The target is gamma-glutamylcyclotransferase from Bacteroidota.

Target sequence: MELACRNLFVYGSLRSGFNNPAYAYISKYFTLVGHAFVKGKLYQLPQFPAGVPCDDNHLISGELYTIKVPAECSWAFAQLDDYEGVQAEEGEVPLYKRVLTTVQIEGKEEQAWIYWYNGSVENGVFIEGGDLLAYLTQNGQL

Starting nanobody, numbered sequentially along the chain: QVQLQESGGGLVQAGGSLRLSCAASGSTSSNAIMGWYRQAPGKQREFVAISFGSTTNYAGSVKGRFTISRDNAKNTVYLQMNSLEPEDTAVYYCNVLYRRIDYWGQGTQVTVSA

Backbone model:
Amino acid sequence: MELACRNLFVYGSLRSGFNNPAYAYISKYFTLVGHAFVKGKLYQLPQFPAGVPCDDNHLISGELYTIKVPAECSWAFAQLDDYEGVQAEEGEVPLYKRVLTTVQIEGKEEQAWIYWYNGSVENGVFIEGGDLLAYLTQNGQL
Amino acid sequence: QVQLQESGGGLVQAGGSLRLSCAASGSTSSNAIMGWYRQAPGKQREFVAISFGSTTNYAGSVKGRFTISRDNAKNTVYLQMNSLEPEDTAVYYCNVLYRRIDYWGQGTQVTVSA
């Protein structure tokens, strides 16, 4: 096994509930474990949401997933890394970074990979509740 | 920067078939999300099919009749459309989602006559 962890935390449009056709990728490789939280701040940028780590008590609400087939773990994350722009092409900077973090789920702590945004959130709208689905639903953007 | 070129649209009788092609150039990867959307006059653009790595997904209205495929060596995505119905008449747009940015082709008209 090449990766230290088989768990994925998803807080953006690839989590369930968005009617996103690309969710078929998540459901192919991963099993939903449950609703979960990580320490961080969530912002809505003009074109996409951005989660960033924080040292305070803010939480991002999302979903914890685990790989269905252990032998596919590295392949499944390699495809996500390309989607998230982790490997920058010449003339590009990484768009997101994949980092191992602690996830809170049902009163327990688990380790999971997360994709943290690698840019500035100064022009973003802070999502106070840290829940992208709730935010977009309340704003009529789903 | 990604540039997209669709081809393969046209006029076909109901029950017929068409194959759409979309060649992508510029910065892409074999794991980029590639897909097809369509827009009929006076309607919103709607999802038809996507390819994300080795995963595919289809709108319910086209499942079983349409097949998305890709040729990564040619950086091209295809939509094989079988058993076409007049309700499939629309402008079909190729879409690539790369590094969270959507890129769109100019569209190709598909017209299905009764």
């Amino acid at each position: 096994m090449e990766l230290a962890c088989r768990n994925l935390f998803v807080y953006g449009s690839l989590r369930s509930g968005f009617n996103n056709p690309a969710y078929a990728y998540i459901s192919k490789y991963f099993t939903l474990v449950g609703h979960a939280f990580v320490k961080g701040k969530l912002y809505q940028l003009p074109q996409f949401p951005a989660g960033v780590p924080c040292d305070d008590n803010h939480l991002i609400s999302g979903e914890l997933y685990t790989i269905k087939v252990p032998a596919e773990c590295s392949w499944a994350f390699a495809q996500l890394d390309d989607y998230e722009g982790v490997q920058a092409e010449e003339g590009e900077v990484p768009l997101y970074k994949r980092v191992l973090t602690t996830v809170q789920i049902e009163g327990k702590e688990e380790q999971a990979w997360i994709y943290w945004y690698n840019g500035s959130v100064e022009n973003g709208v802070f999502i106070e509740g840290g829940d992208l689905l709730a935010y977009l639903t309340q704003n009529g953007q789903l | 920067q990604v540039q997209l070129q669709e081809s393969g649209g046209g006029l076909v009788q109901a029950g017929g078939s068409l194959r759409l092609s979309c060649a992508a150039s510029g910065s892409t990867s074999s794991n980029a999300i590639m897909g097809w959307y369509r827009q009929a006059p006076g309607k919103q653009r709607e999802f038809v099919a996507i390819s994300f790595g080795s995963t595919t997904n289809y709108a319910g209205s086209v499942k079983g009749r349409f097949t998305i495929s890709r040729d990564n060596a040619k950086n091209t995505v295809y939509l094989q459309m079988n058993s076409l119905e007049p309700e499939d008449t629309a402008v079909y747009y190729c879409n690539v989602l790369y590094r969270r940015i959507d890129y769109w082709g100019q569209g190709t008209q598909v017209t299905v006559s009764a």

All structures and binding effects here are predictions from modelled interfaces, not measurements.

## Step 1: R99G

Think of R99G as a large downgrade to predicted binding. In the starting binder, CDR3 residue R99 forms a salt bridge with target E92, lies against L95 and hydrogen-bonds to the backbone of G85 and V93. With glycine, no reliable pose emerges, perhaps because the loop loses side-chain packing and gains flexibility.

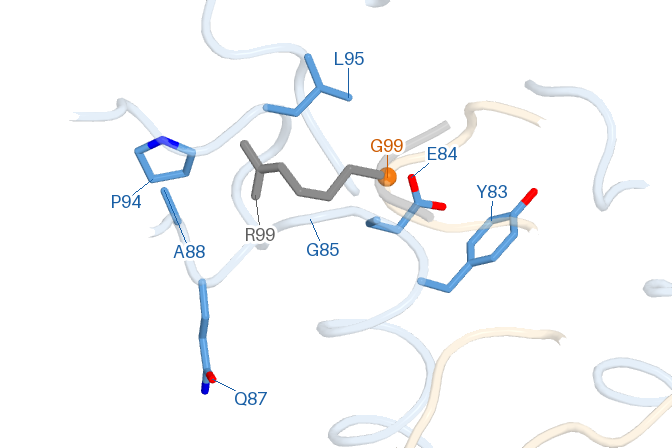
R99G, with the old residue in gray, the new in orange and target residues, including G85 and L95, in blue. Only one of the repeated predictions is pictured each time, with dashes for its possible hydrogen bonds; the text follows the consensus of the predictions, so the two can differ.

## Step 2: I50F/T55D

The binder bearing I50F/T55D is predicted to fall far short of the current lead, still the starting design. In CDR2, I50 rests on target P21 and A22, and T55 on A24, Y25 and K28. The variant cannot be placed with confidence. Crowding by phenylalanine or partial burial of aspartate could each be responsible.

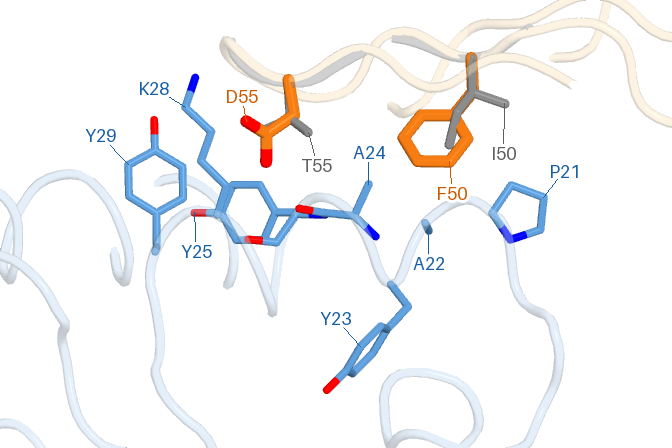
I50F/T55D laid onto the earlier pose, near target P21, A22, A24, Y25 and K28.

## Step 3: I50P/F52L

Under I50P/F52L, the modelled interface becomes weaker. Binder F52 originally sits among target A22, Y25 and Y83. The pose now shifts: L52 meets target W75 and Y29, P50 only grazes Y29, and binder framework residue F47 leaves target P21. The original CDR2 pair probably helps set the binder's orientation.

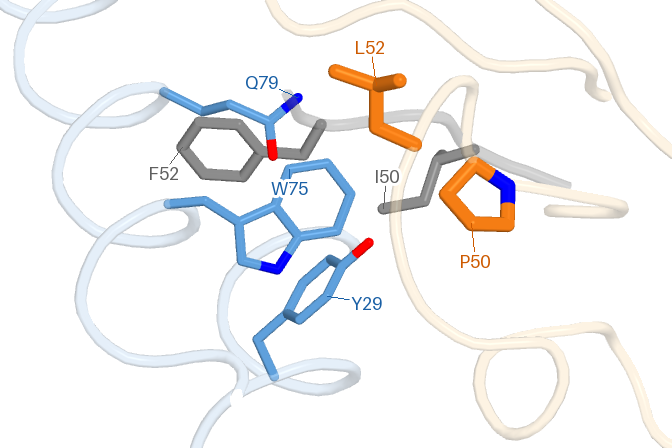
I50P/F52L near target Y29, W75 and Q79, with the old binder laid onto the new pose.

## Step 4: T55V

If the binder takes on T55V, its engagement with the target is expected to be greatly enhanced. Valine touches the same target residues, A24, Y25 and K28, while binder S54 loses a backbone hydrogen bond to K28. Contacts alone do not explain the gain, but replacing a hydroxyl with a methyl plausibly makes the side chain easier to bury. This becomes the current lead.

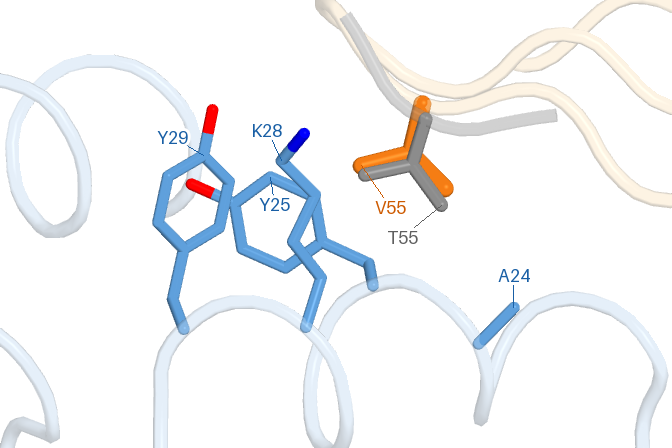
T55V beside target A24, Y25, K28 and Y29.

## Step 5: R100G

Binding is computed for R100G, which hurts it severely. Binder R100 in CDR3 lies against target F48, Y83, L95 and Y96 and pairs with E84. The glycine variant has no dependable pose, suggesting that this largely aromatic patch needs a side chain to cover it.

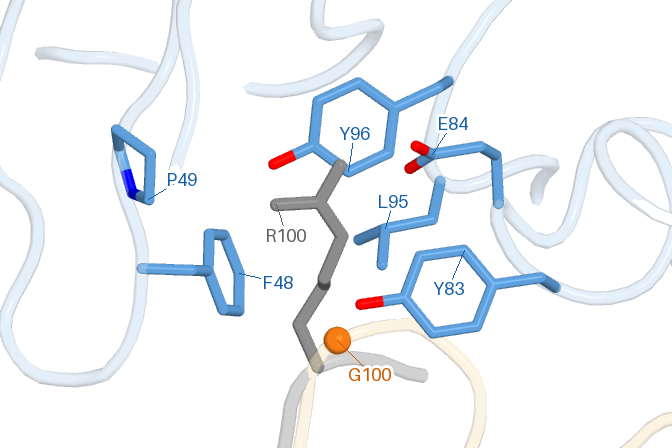
R100G among target F48, Y83, E84, L95 and Y96.

## Step 6: R99Y

Think of R99Y as a major downgrade to modelled binding. Tyrosine contacts target G85 and L95 but gives up the E92 salt bridge and V93 backbone bond, and binder S54 loses a hydrogen bond to target Q79. A rigid ring may fit poorly where a flexible chain lay.

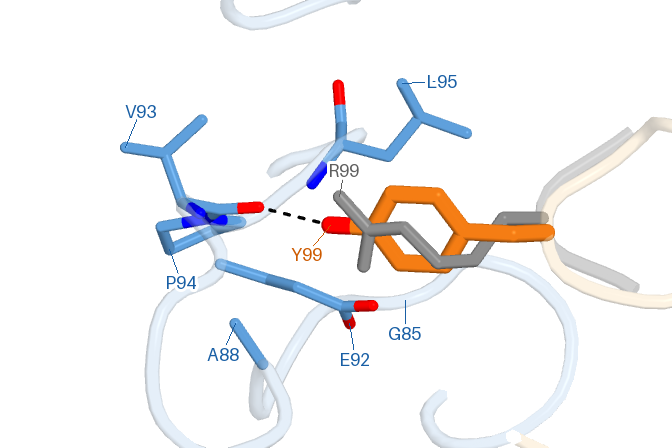
R99Y beside target G85, E92, V93 and L95.

## Step 7: N31K/L97H

The binder bearing N31K/L97H outperforms the current lead in prediction and replaces it. In CDR1, lysine gives up asparagine's hydrogen bonds to target D82 but stays against it, reaching the Q87 backbone and forming a salt bridge with E89. Binder position 97 only brushes target Y83 before and after. A positive charge near this acidic loop is a plausible benefit, though neither mutation is tested alone.

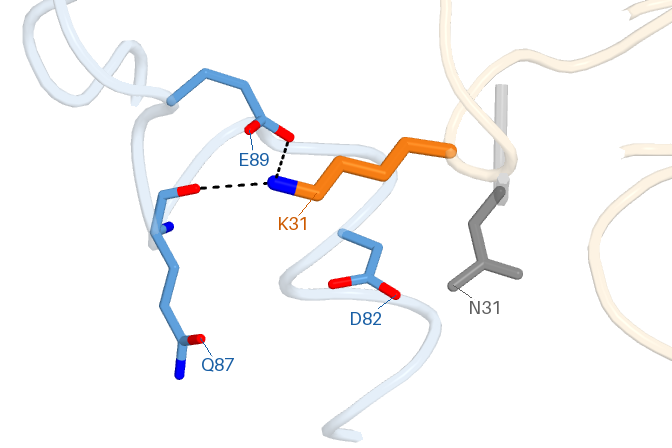
N31K beside target D82, Q87 and E89.

## Step 8: R99Y on the updated lead

Under R99Y, the predicted interface again becomes much weaker. Arginine's contacts with target E92, V93 and L95 give way to a complex with no trustworthy pose. The mutations at binder positions 31 and 97 apparently do nothing to accommodate the ring.

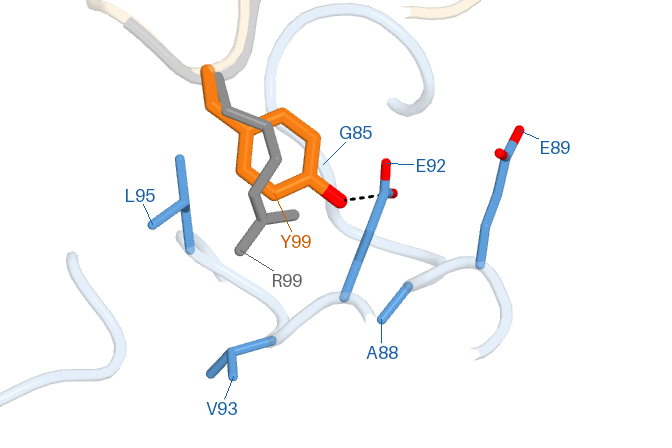
R99Y near target E89, E92, V93 and L95.

## Step 9: S54D

If the binder takes on S54D, its predicted engagement is enhanced. The CDR2 serine already hydrogen-bonds to target Y29 and Q79. Aspartate keeps both partners and adds packing and a hydrogen bond with W75, while binder V55 gains contact with Y29. A carboxylate seems well suited to this cluster of hydrogen-bond donors, and S54D joins the current lead.

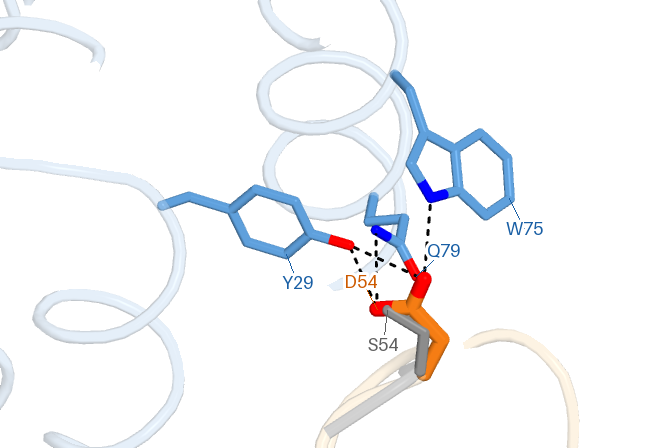
S54D among target Y29, W75 and Q79.

## Step 10: K31R

Binding is modelled for K31R, which neither helps nor hurts. Arginine retains target D82 and E89 and trades the Q87 backbone bond for a salt bridge with E92, while binder H97 gains a hydrogen bond to target Y83. Either long cation appears to serve, and the current lead keeps lysine.

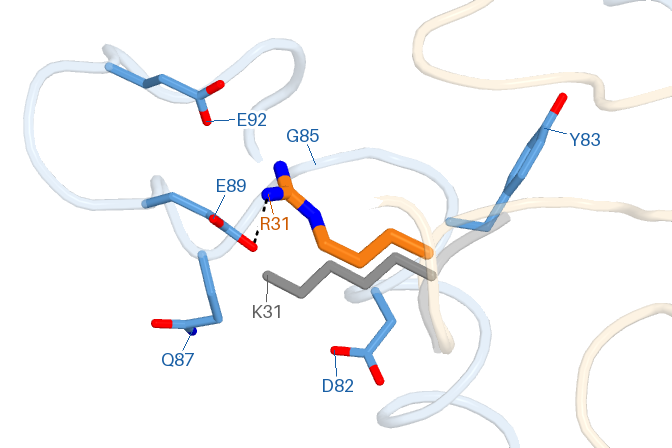
K31R near target D82, Q87, E89 and E92.

## Step 11: R99L/R100N

Think of R99L/R100N as neutral for predicted binding. The salt bridges to target E92 and E84 disappear, but leucine still meets L95, and asparagine contacts F48, L95 and Y96, hydrogen-bonding to the last. Binder S30, H97 and I101 gain contacts with target D82, Y83 and F48, respectively. Retained packing and new contacts may therefore offset the lost charges. The pair is not carried forward.

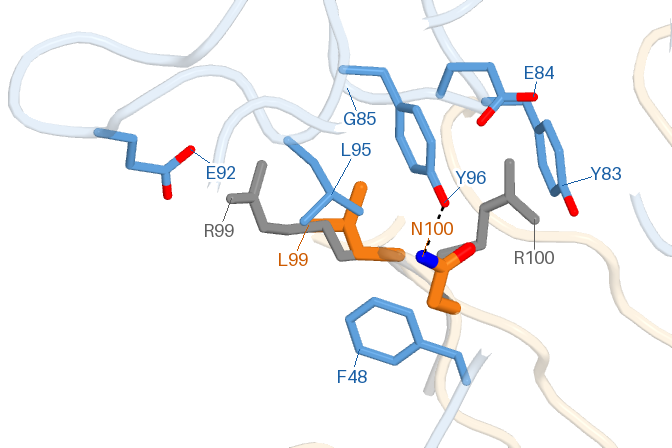
R99L/R100N near target F48, E84, E92, L95 and Y96.

## Step 12: Y98H/R100M

The binder bearing Y98H/R100M is predicted to underperform the current lead. Histidine loses tyrosine's hydrogen bond to target E92, and methionine covers the aromatic patch without a salt bridge to E84. Binder V55 also loses contact with target Y29. The missing polar interactions may matter, but the two mutations' effects cannot be separated.

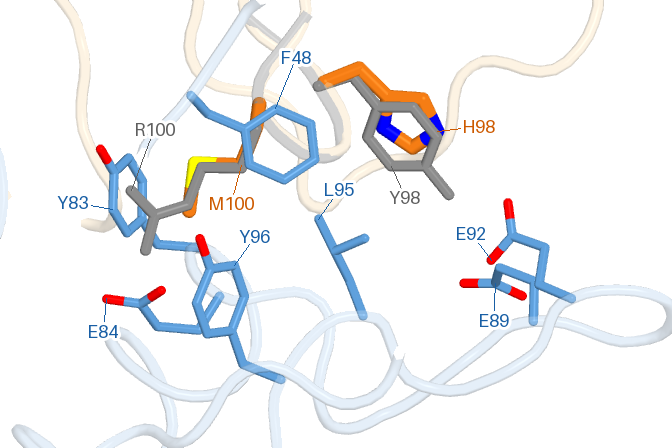
Y98H/R100M near target F48, Y83, E84, E92 and Y96.

## Step 13: F52W/R99A

Under F52W/R99A, the computed interface becomes far weaker. Tryptophan keeps phenylalanine's contacts and adds target Q79 and L80, while alanine exchanges E92, V93 and L95 for a backbone bond to D82. Binder K31 loses target Q87 and E89, and binder D54 loses its hydrogen bond to W75. Either the larger ring or the shortened CDR3 side chain could be unsettling the wider interface.

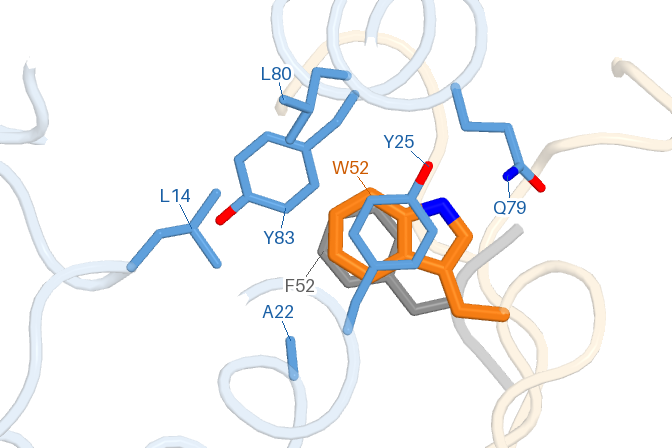
F52W among target L14, A22, Y25, Q79, L80 and Y83.

## Step 14: D54R

If the binder takes on D54R, its engagement is expected to be badly impaired. Arginine still touches target W75, but the hydrogen bonds to Y29, W75 and Q79 vanish, and binder F52 loses target L14. A long hydrogen-bond donor probably mismatches a site suited to a compact acceptor.

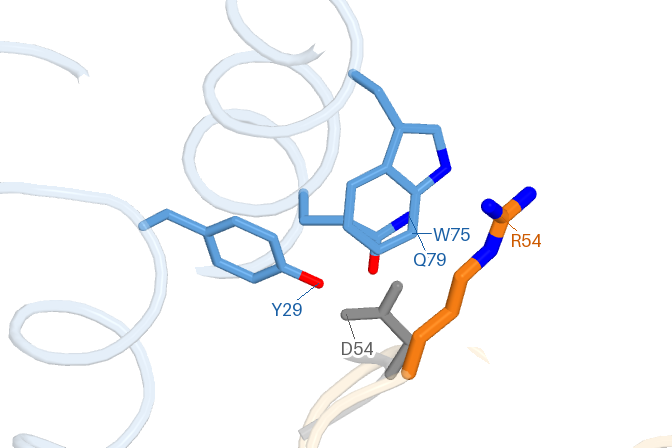
D54R beside target Y29, W75 and Q79.

## Step 15: N57T

Binding is predicted for N57T, which leaves it about the same. Threonine keeps this CDR2 position against target A24 but drops the hydrogen bond to the P21 backbone, suggesting that this bond contributes little. The current lead retains N57.

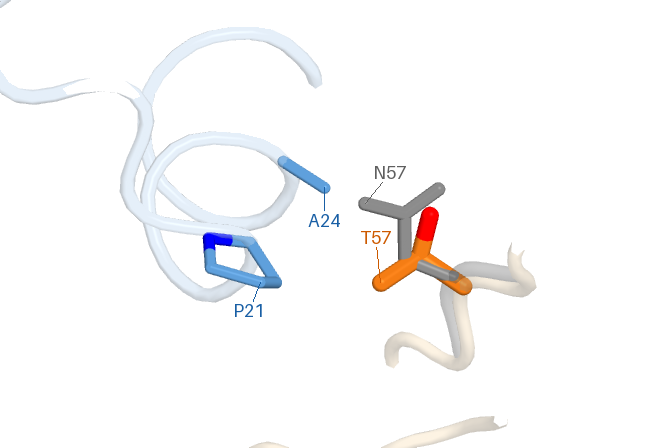
N57T beside target P21 and A24.

## Step 16: F52H

Think of F52H as a steep downgrade to predicted binding. Phenylalanine nestles among target L14, A22, Y25 and Y83, whereas histidine yields no convincing pose. Its smaller, more polar ring is probably a poor match for this hydrophobic pocket.

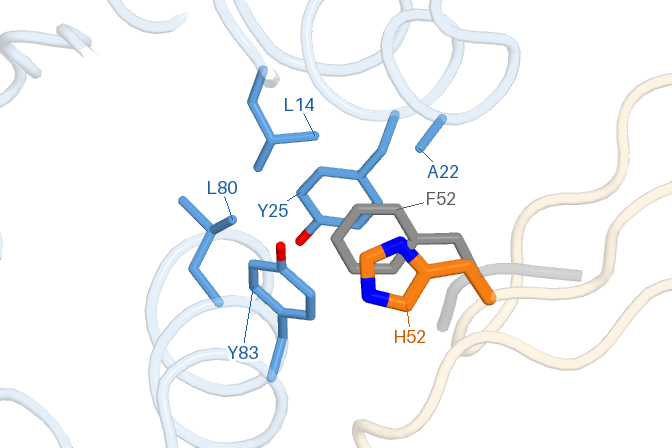
F52H laid onto the earlier pose, among target L14, A22, Y25, L80 and Y83.

## The final design and what the target favors

The best design carries N31K/S54D/T55V/L97H. It is predicted to bind far better than the start, with a confidently modelled interface.

Final sequence: QVQLQESGGGLVQAGGSLRLSCAASGSTSSKAIMGWYRQAPGKQREFVAISFGDVTNYAGSVKGRFTISRDNAKNTVYLQMNSLEPEDTAVYYCNVHYRRIDYWGQGTQVTVSA

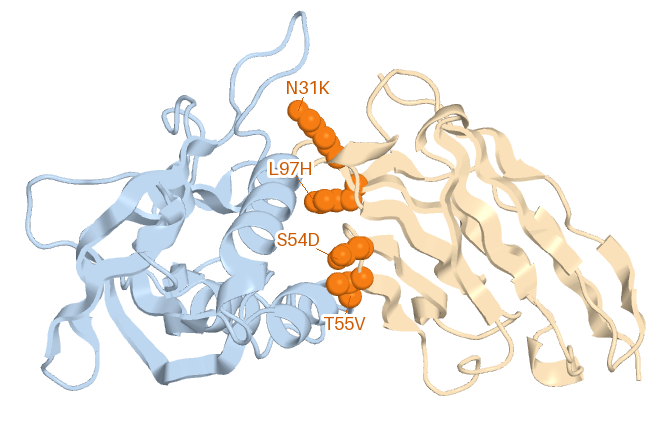
The final complex, with the target in pale blue, the binder in pale orange and side chains that differ from the start as orange spheres.

In the binder's CDR2, the predictions favor phenylalanine at 52 for the target's hydrophobic pocket, a small nonpolar valine at 55 against A24 and Y25, and a short acceptor, aspartate, at 54 facing Y29, W75 and Q79. Binder I50 is worth retaining, although it is only changed in pairs, while position 57 tolerates threonine. In CDR1, lysine or arginine at 31 suits the target's acidic D82 and E89.

In CDR3, the predictions favor a substantial, nonaromatic side chain at 99 against target L95, and one at 100 that combines packing on F48 and Y96 with a polar bond. Two arginines do this, and the L99/N100 pair does about as well.

The binder substitutions to avoid are glycine at 99 or 100, tyrosine at 99, histidine at 52 and arginine at 54. The combinations I50F/T55D, I50P/F52L, Y98H/R100M and F52W/R99A are also predicted to weaken binding.